# Substitutions in a minibinder for a DNA ligase

The target was the ATP-dependent DNA ligase of Citreimonas salinaria, possibly a single domain of it.

Target sequence: MAKSLALTYQPGKRAMLKYKVWKTADCVLGGIYHKKGTRSLDFLLLGLYDGEGLLHYVGRARIPTGGEAMGGILEQLAGEGGFTGRRPGSKDRWSGAERDYVPLRPLIVAEVSTELVSADFMRHGARVLRIRQDKNPDDCSIDQIR

Starting binder: MSEEKEKVIELIRRVEEEVEKTGKGKYAPPFLKVKDYMFAVSPSFIEDEEGEYRQFYLLLVKKNGEVVAVRAANTLEEMIEELLKLN

Backbone model:
Amino acid sequence: MAKSLALTYQPGKRAMLKYKVWKTADCVLGGIYHKKGTRSLDFLLLGLYDGEGLLHYVGRARIPTGGEAMGGILEQLAGEGGFTGRRPGSKDRWSGAERDYVPLRPLIVAEVSTELVSADFMRHGARVLRIRQDKNPDDCSIDQIR
Amino acid sequence: MSEEKEKVIELIRRVEEEVEKTGKGKYAPPFLKVKDYMFAVSPSFIEDEEGEYRQFYLLLVKKNGEVVAVRAANTLEEMIEELLKLN
Repeated sequence: MAKSLALTYQPGKRAMLKYKVWKTADCVLGGIYHKKGTRSLDFLLLGLYDGEGLLHYVGRARIPTGGEAMGGILEQLAGEGGFTGRRPGSKDRWSGAERDYVPLRPLIVAEVSTELVSADFMRHGARVLRIRQDKNPDDCSIDQIR
Repeated sequence: MSEEKEKVIELIRRVEEEVEKTGKGKYAPPFLKVKDYMFAVSPSFIEDEEGEYRQFYLLLVKKNGEVVAVRAANTLEEMIEELLKLN
């Protein structure tokens, strides 16, 4: 009995593991950003649906060096719709920049991890953990981060 | 499986090898046209904080200029399985 309790109890280690556990969410790829002044892929823009079926921008995942090859295929998914609730980019219309992002048809689901969510937004960005080919994009609810 | 899908599988493997060998992350993989279809596959990499790569694949299928399928998978084997499910 004492040996069994000792094997399952690791104070300090459990506290550190608690602080290292990130939230995960299955998110739709709703858009992309290019690197400034180029056509190179920089960020995947992540979306989640609310109860009214609006796709909200909830965070972004940086594409590391070596990951830009998919940009050509993602541009083939570019189209109307993108985010229909909260949108990426700024209120930066006085900069004269083109649209804030390239909207994508919402067909791809990625599981991501993030450290901090507030106001339905991944404040420190996110990392893509894997593609969820088994998940319907329409089922990617914003409740996952609430 | 048709001979067309086997050509796409071989192309997927060759494209992956070329991208890995050249290290070009912004390399746009070639499109393969077979009959009235056009296929494109893009291996991609996601690097974690420790420099470890996580690889996934995007498959795009067009017929007569229209996108008719998009599939995404975490491994080459899963991408081949997704391809085999297409009609």

Every structure and binding effect described here was computed, and none was measured.

## K62A

We began at the binder's Lys62, which hydrogen-bonded to target Gln76. With alanine there, computed binding went down. No reliable complex emerged, but a methyl group cannot make that bond, which probably explains the loss.

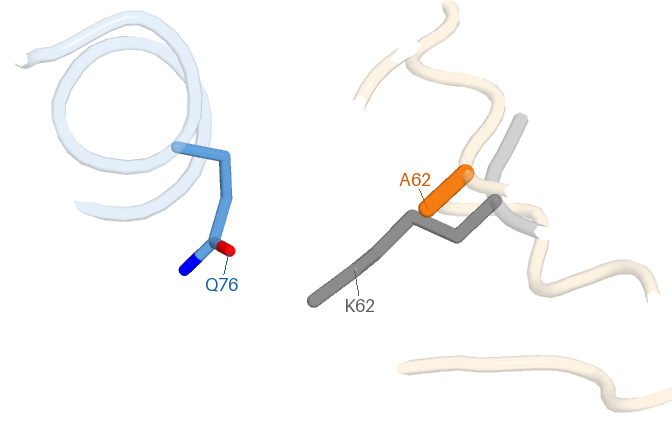
K62A beside target Gln76, with the old side chain gray, the new one orange and target residues blue. Dashes in these pictures mark polar contacts in a single prediction; the text counts only contacts that most of the models share.

## V70A/N74I

Binder Val70 rested against target Leu77, Leu107 and Ile108, while Asn74 hydrogen-bonded to the target's Ile131 backbone and Gln133. Replacing both was predicted to impair binding. The binder's placement became uncertain; reduced hydrophobic contact, lost hydrogen bonds or both could have been responsible.

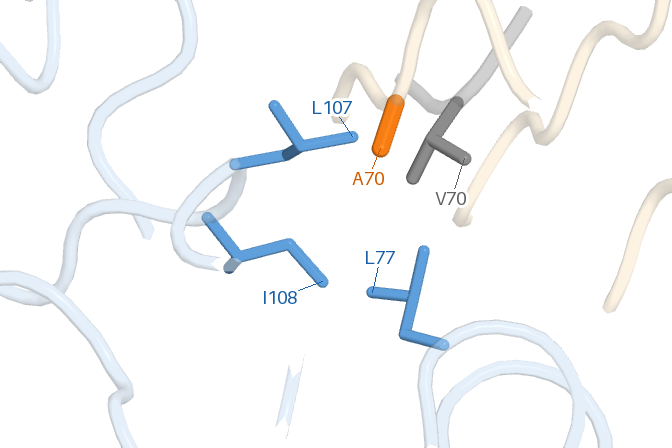
V70A with target Leu77, Leu107 and Ile108.

## E49N/L60T

The binder's Glu49 only grazed target Arg127, and its Leu60 leaned on target Gln76. This design came out behind in the prediction, without a dependable binding mode. Shorter, more polar threonine may have covered the target helix poorly, though neither substitution was tested alone.

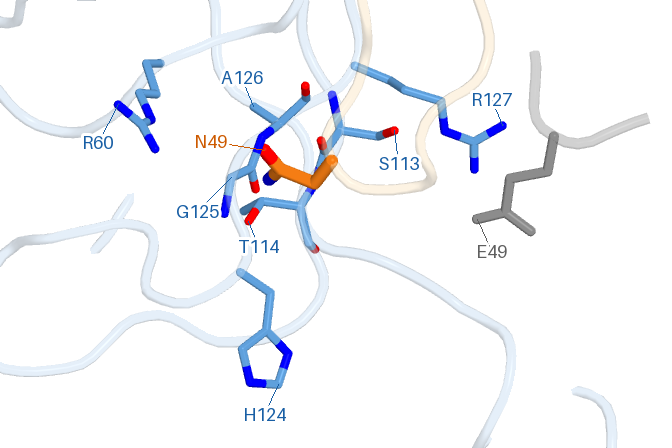
E49N overlaid on the parent's pose, near target Arg60, His124 and Arg127.

## K26D/I46F

Binder Lys26, in a loop, had no lasting target contact; Ile46, on the second strand, touched target Val128. The pair was expected to enhance affinity and became the parent sequence.

The binder shifted, Phe46 reached both Val128 and Arg130 of the target, and neighboring Phe45 picked up target Leu44 and Ile63. Asp26 still had no steady partner. The broad aromatic ring was a plausible contributor, but the credit belonged to the pair.

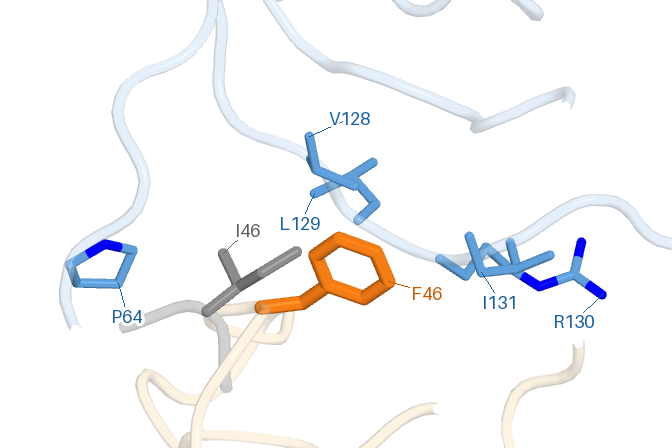
I46F beside target Pro64 and Val128 through Ile131.

## L60V/N74W

In the new parent, Leu60 touched target Gln76 and Leu77, and Asn74 lay against target Arg130 and Ile131 with its hydrogen bonds intact. Computed binding fell sharply with these substitutions, and no trustworthy arrangement was found. Valine has less reach than leucine, and tryptophan is a bulky stand-in for a small amide, so either might have hurt.

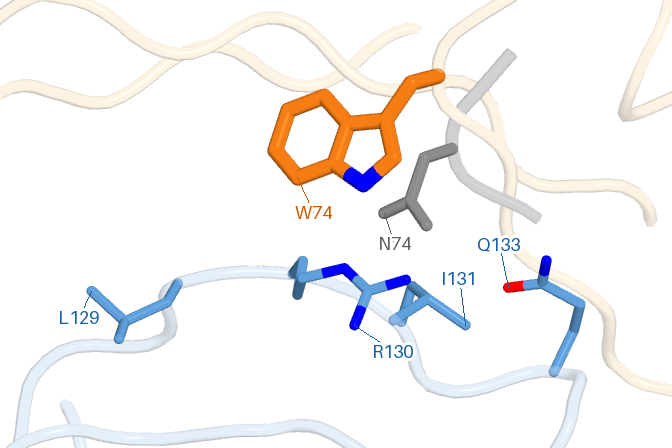
N74W overlaid on the parent's pose, with target Leu129, Arg130, Ile131 and Gln133.

## N74G

Next, binder Asn74 alone was changed, removing the side chain that met target Ile131 and Gln133. This was expected to reduce affinity. Gly74 held no steady contact and the binder moved, suggesting that the amide helped anchor this edge of the interface.

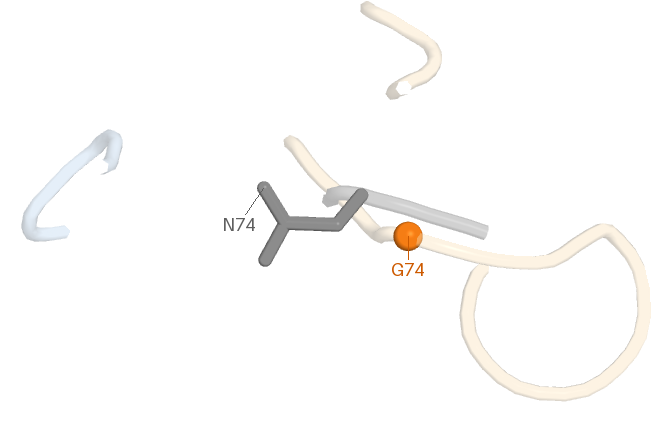
N74G with the old binder overlaid on the new pose and no target residue near enough to draw.

## Y53W/A72L

Binder Tyr53 sat against target Pro64, while Ala72 brushed target Ile108, Ile131 and Gln133. Enlarging both was predicted to impair binding. Leu72 did settle against the two isoleucines, but Trp53 lost the proline, and binder Val67 left target Gln76. The added contact apparently did not repay those losses.

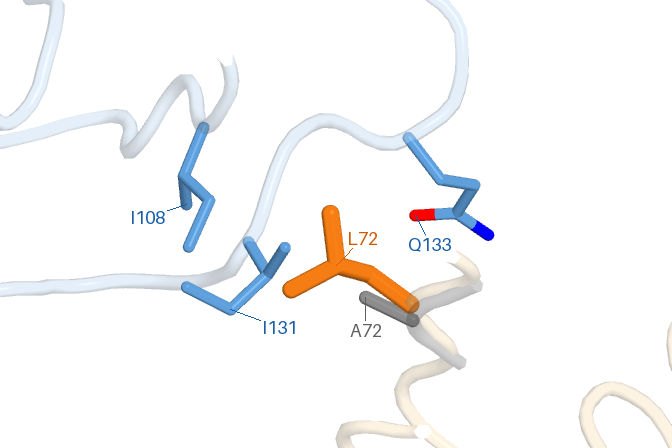
A72L with target Ile108, Ile131 and Gln133, the old binder overlaid on the new pose.

## Y57L

Tyr57, on the binder's third strand, had no persistent contact with the target. Leucine there came out far behind in the prediction, with no credible docking. The contacts did not explain this; perhaps the tyrosine supported the binder's own fold.

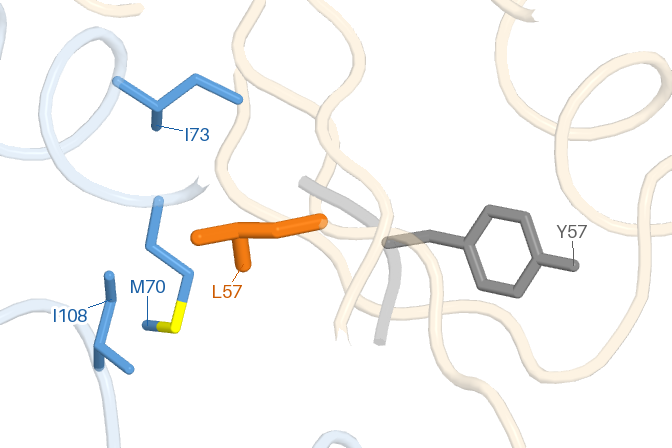
Y57L with target Met70, Ile73 and Ile108.

## V67Y

The binder's Val67 touched target Gln76 and Leu77, and its backbone hydrogen-bonded to target Arg105. Tyrosine was expected to reduce affinity greatly. The complex could not be modelled with confidence, possibly because the ring was too large for the space beside the target helix.

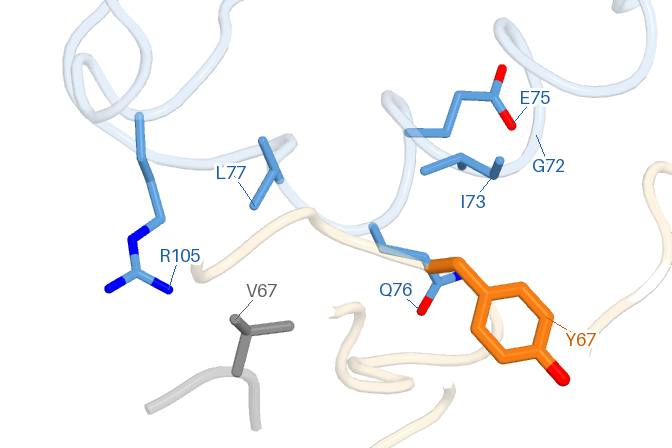
V67Y overlaid on the parent's pose, near target Ile73, Gln76, Leu77 and Arg105.

## F31Y/F46Y

Each of these substitutions added a hydroxyl: to binder Phe31, against target Ile73, and to Phe46, against target Val128 and Arg130. Computed binding stayed about level, and the parent sequence was retained. In a shifted pose, Tyr31 hydrogen-bonded to target Gln76 and Tyr46 to the target's Leu129 backbone. The new bonds may simply have offset contacts lost elsewhere.

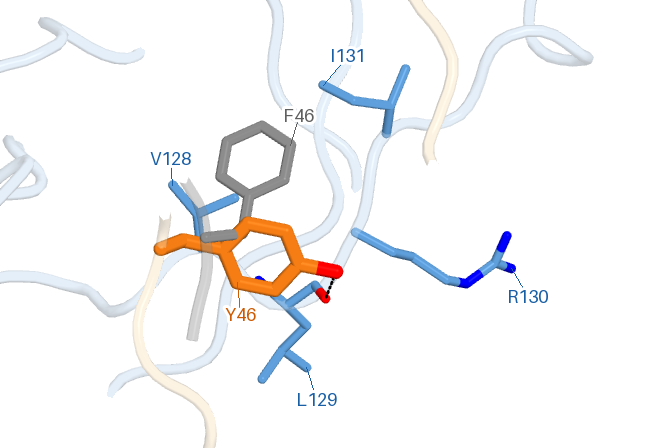
F46Y alongside target Val128, Leu129, Arg130 and Ile131.

## S44I

Binder Ser44, on the second strand, made only glancing contact with target Thr65. Isoleucine was predicted to improve binding greatly, and this design became the parent sequence.

Ile44 nestled against Met70, Ile73 and Leu74, a hydrophobic face of the target helix. A branched hydrocarbon presumably buried that surface far better than a small hydroxyl-bearing side chain could. The binder also moved, bringing its Asp26 against target Gly67 and Ala69, with a hydrogen bond to the latter's backbone.

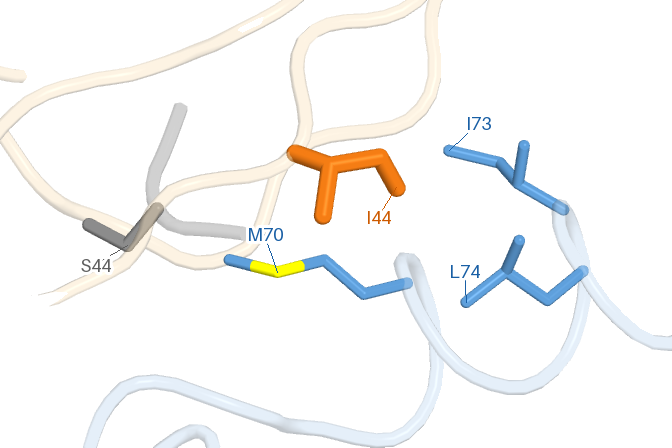
S44I with target Met70, Ile73 and Leu74, the old binder overlaid on the new pose.

## S42A/E47L

On the same strand, Ser42 touched target Ile73 and Glu47 touched target Pro64. The double substitution came out ahead in the prediction and was carried forward as the parent.

Ala42 kept Ile73, Leu47 covered both Pro64 and Thr65, and binder Leu60 gained contact with Ile73. Both substitutions put nonpolar groups against nonpolar surface, probably making burial cheaper, although their contributions could not be separated.

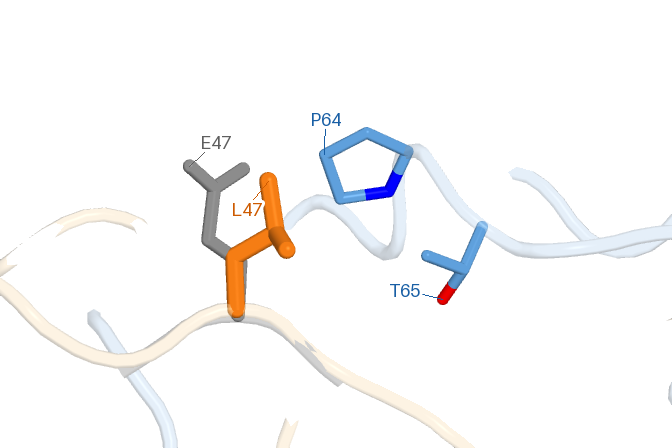
E47L against target Pro64 and Thr65.

## D48Q/E78R

The backbone of binder Asp48 hydrogen-bonded to target Arg127, and Glu78, on the binder's second helix, bonded to target Gln133. Replacing both acids sent computed binding steeply down. Gln48 bonded to the target's Val128 backbone instead, and Arg78 merely touched Gln133. Binder Asp26 also lost its bonds to the backbone of target Glu68 and Met70, so the disruption seemed to spread across the interface.

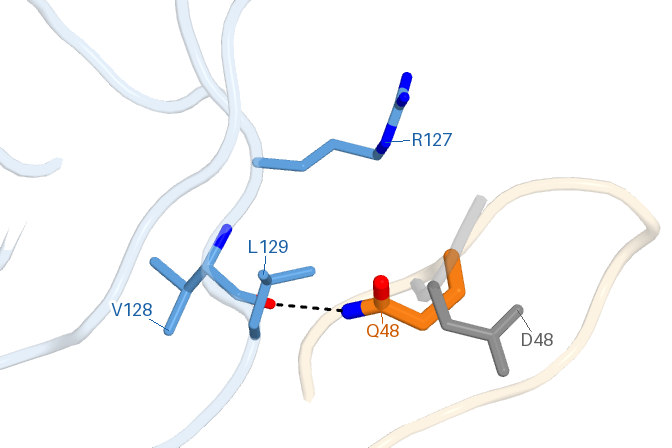
D48Q with target Arg127, Val128 and Leu129.

## E49Y/N74V

Here the substitutions fell on binder Glu49, scarcely in contact with target Arg127, and Asn74, bonded to target Ile131 and Gln133. The design was predicted to impair binding severely. Tyr49 found target Leu5 and Trp22, but Val74 had no steady partner, and the shifted binder lost Asp26 hydrogen bonds. The new aromatic contacts were evidently a poor trade.

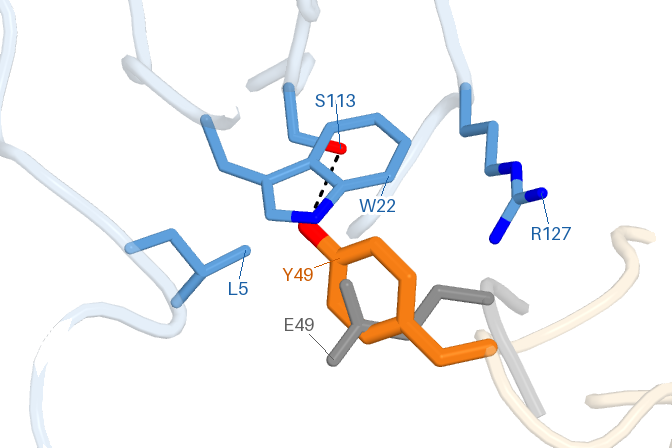
E49Y among target Leu5, Trp22, Ser113 and Arg127.

## Y27W/E50R

Both positions lay in binder loops, Tyr27 skimming target Ala69 and Glu50 making no regular contact. Predicted affinity was essentially unchanged, so the parent sequence stood. Trp27 and Arg50 remained just as peripheral, which probably explains why added bulk and reversed charge mattered so little.

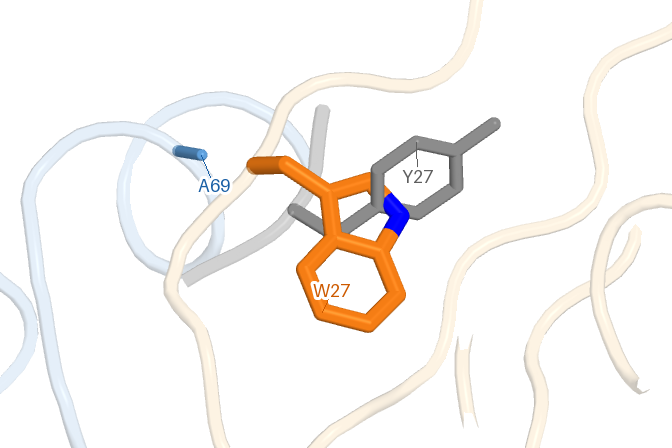
Y27W near target Ala69.

## D26K/N74D

By now, binder Asp26 hydrogen-bonded to the backbone of target Glu68, Ala69 and Met70, while Asn74 still held target Ile131 and Gln133. These substitutions were expected to reduce affinity substantially. Neither new residue kept a steady contact, and the pose changed.

Aspartate suits the exposed backbone NH groups at the start of a helix, whereas lysine cannot accept their hydrogen bonds. At position 74, aspartate lacks asparagine's side-chain donor. Either loss could have contributed.

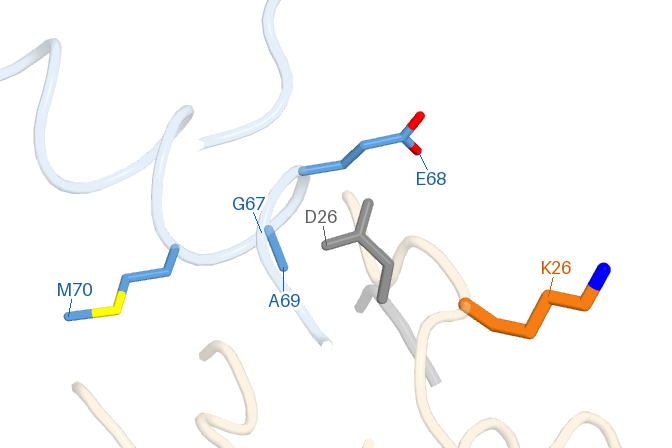
D26K with target Gly67, Glu68, Ala69 and Met70.

## F56L/A73G

Binder Phe56 lay against target Leu44 and Ile131, and Ala73 lightly touched that isoleucine. Trimming both put the design far behind in the prediction, with no well-defined complex. Leucine may have underfilled the hydrophobic site, or glycine may have loosened the binder's fourth strand.

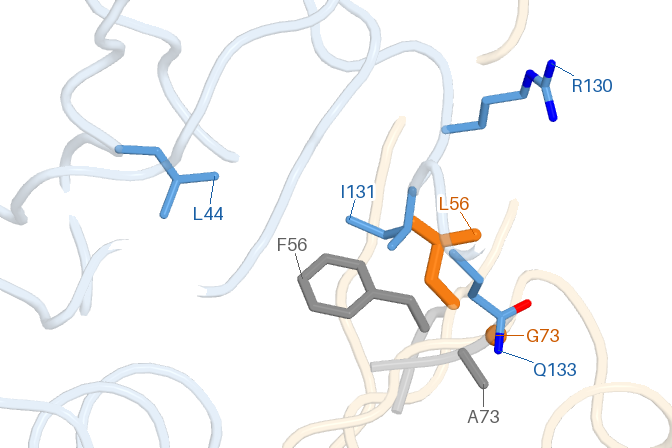
F56L/A73G with target Leu44, Arg130, Ile131 and Gln133.

## What this target wants from a binder

The best design combined K26D/I46F, S44I and S42A/E47L. It was predicted to bind far better than the starting binder, with a confidently modelled interface.

Final sequence: MSEEKEKVIELIRRVEEEVEKTGKGDYAPPFLKVKDYMFAVAPIFFLDEEGEYRQFYLLLVKKNGEVVAVRAANTLEEMIEELLKLN

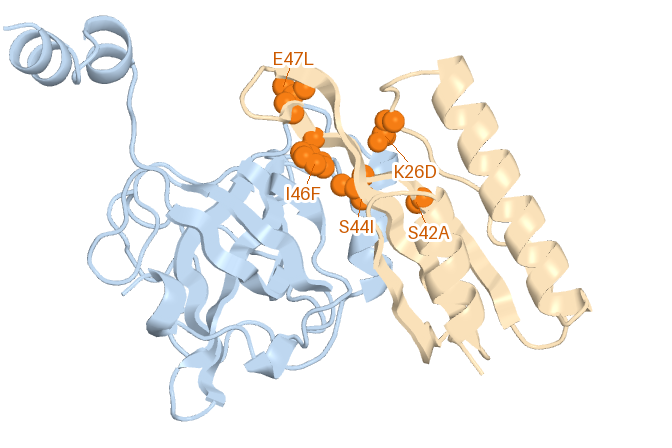
The final complex, with the target pale blue, the binder pale orange and side chains changed from the start as orange spheres.

The predictions favored a hydrophobic binder sheet covering the target helix from Met70 to Leu77. Binder Ile44 had the clearest support, accompanied by Ala42, Leu58 and Leu60. Compact Val67 and Val70 continued that surface, Phe56 covered target Leu44 and Ile131, and Leu47 met target Pro64 and Thr65. An aromatic ring at binder position 46 suited target Val128.

Around this core, the favored binder had specific polar partners: Asp26 at the start of the target helix, Lys62 for Gln76, Asn74 for the Ile131 backbone and Gln133, and Glu78 also for Gln133.

The predictions argued against shortening binder Lys62, placing a bulky ring at 67 or exchanging Tyr57 for leucine. Every design that replaced Asn74 fell behind, as did those that shrank Phe56, Leu60 or Val70 or removed the acids at 48 and 78, though most of that evidence came from paired substitutions.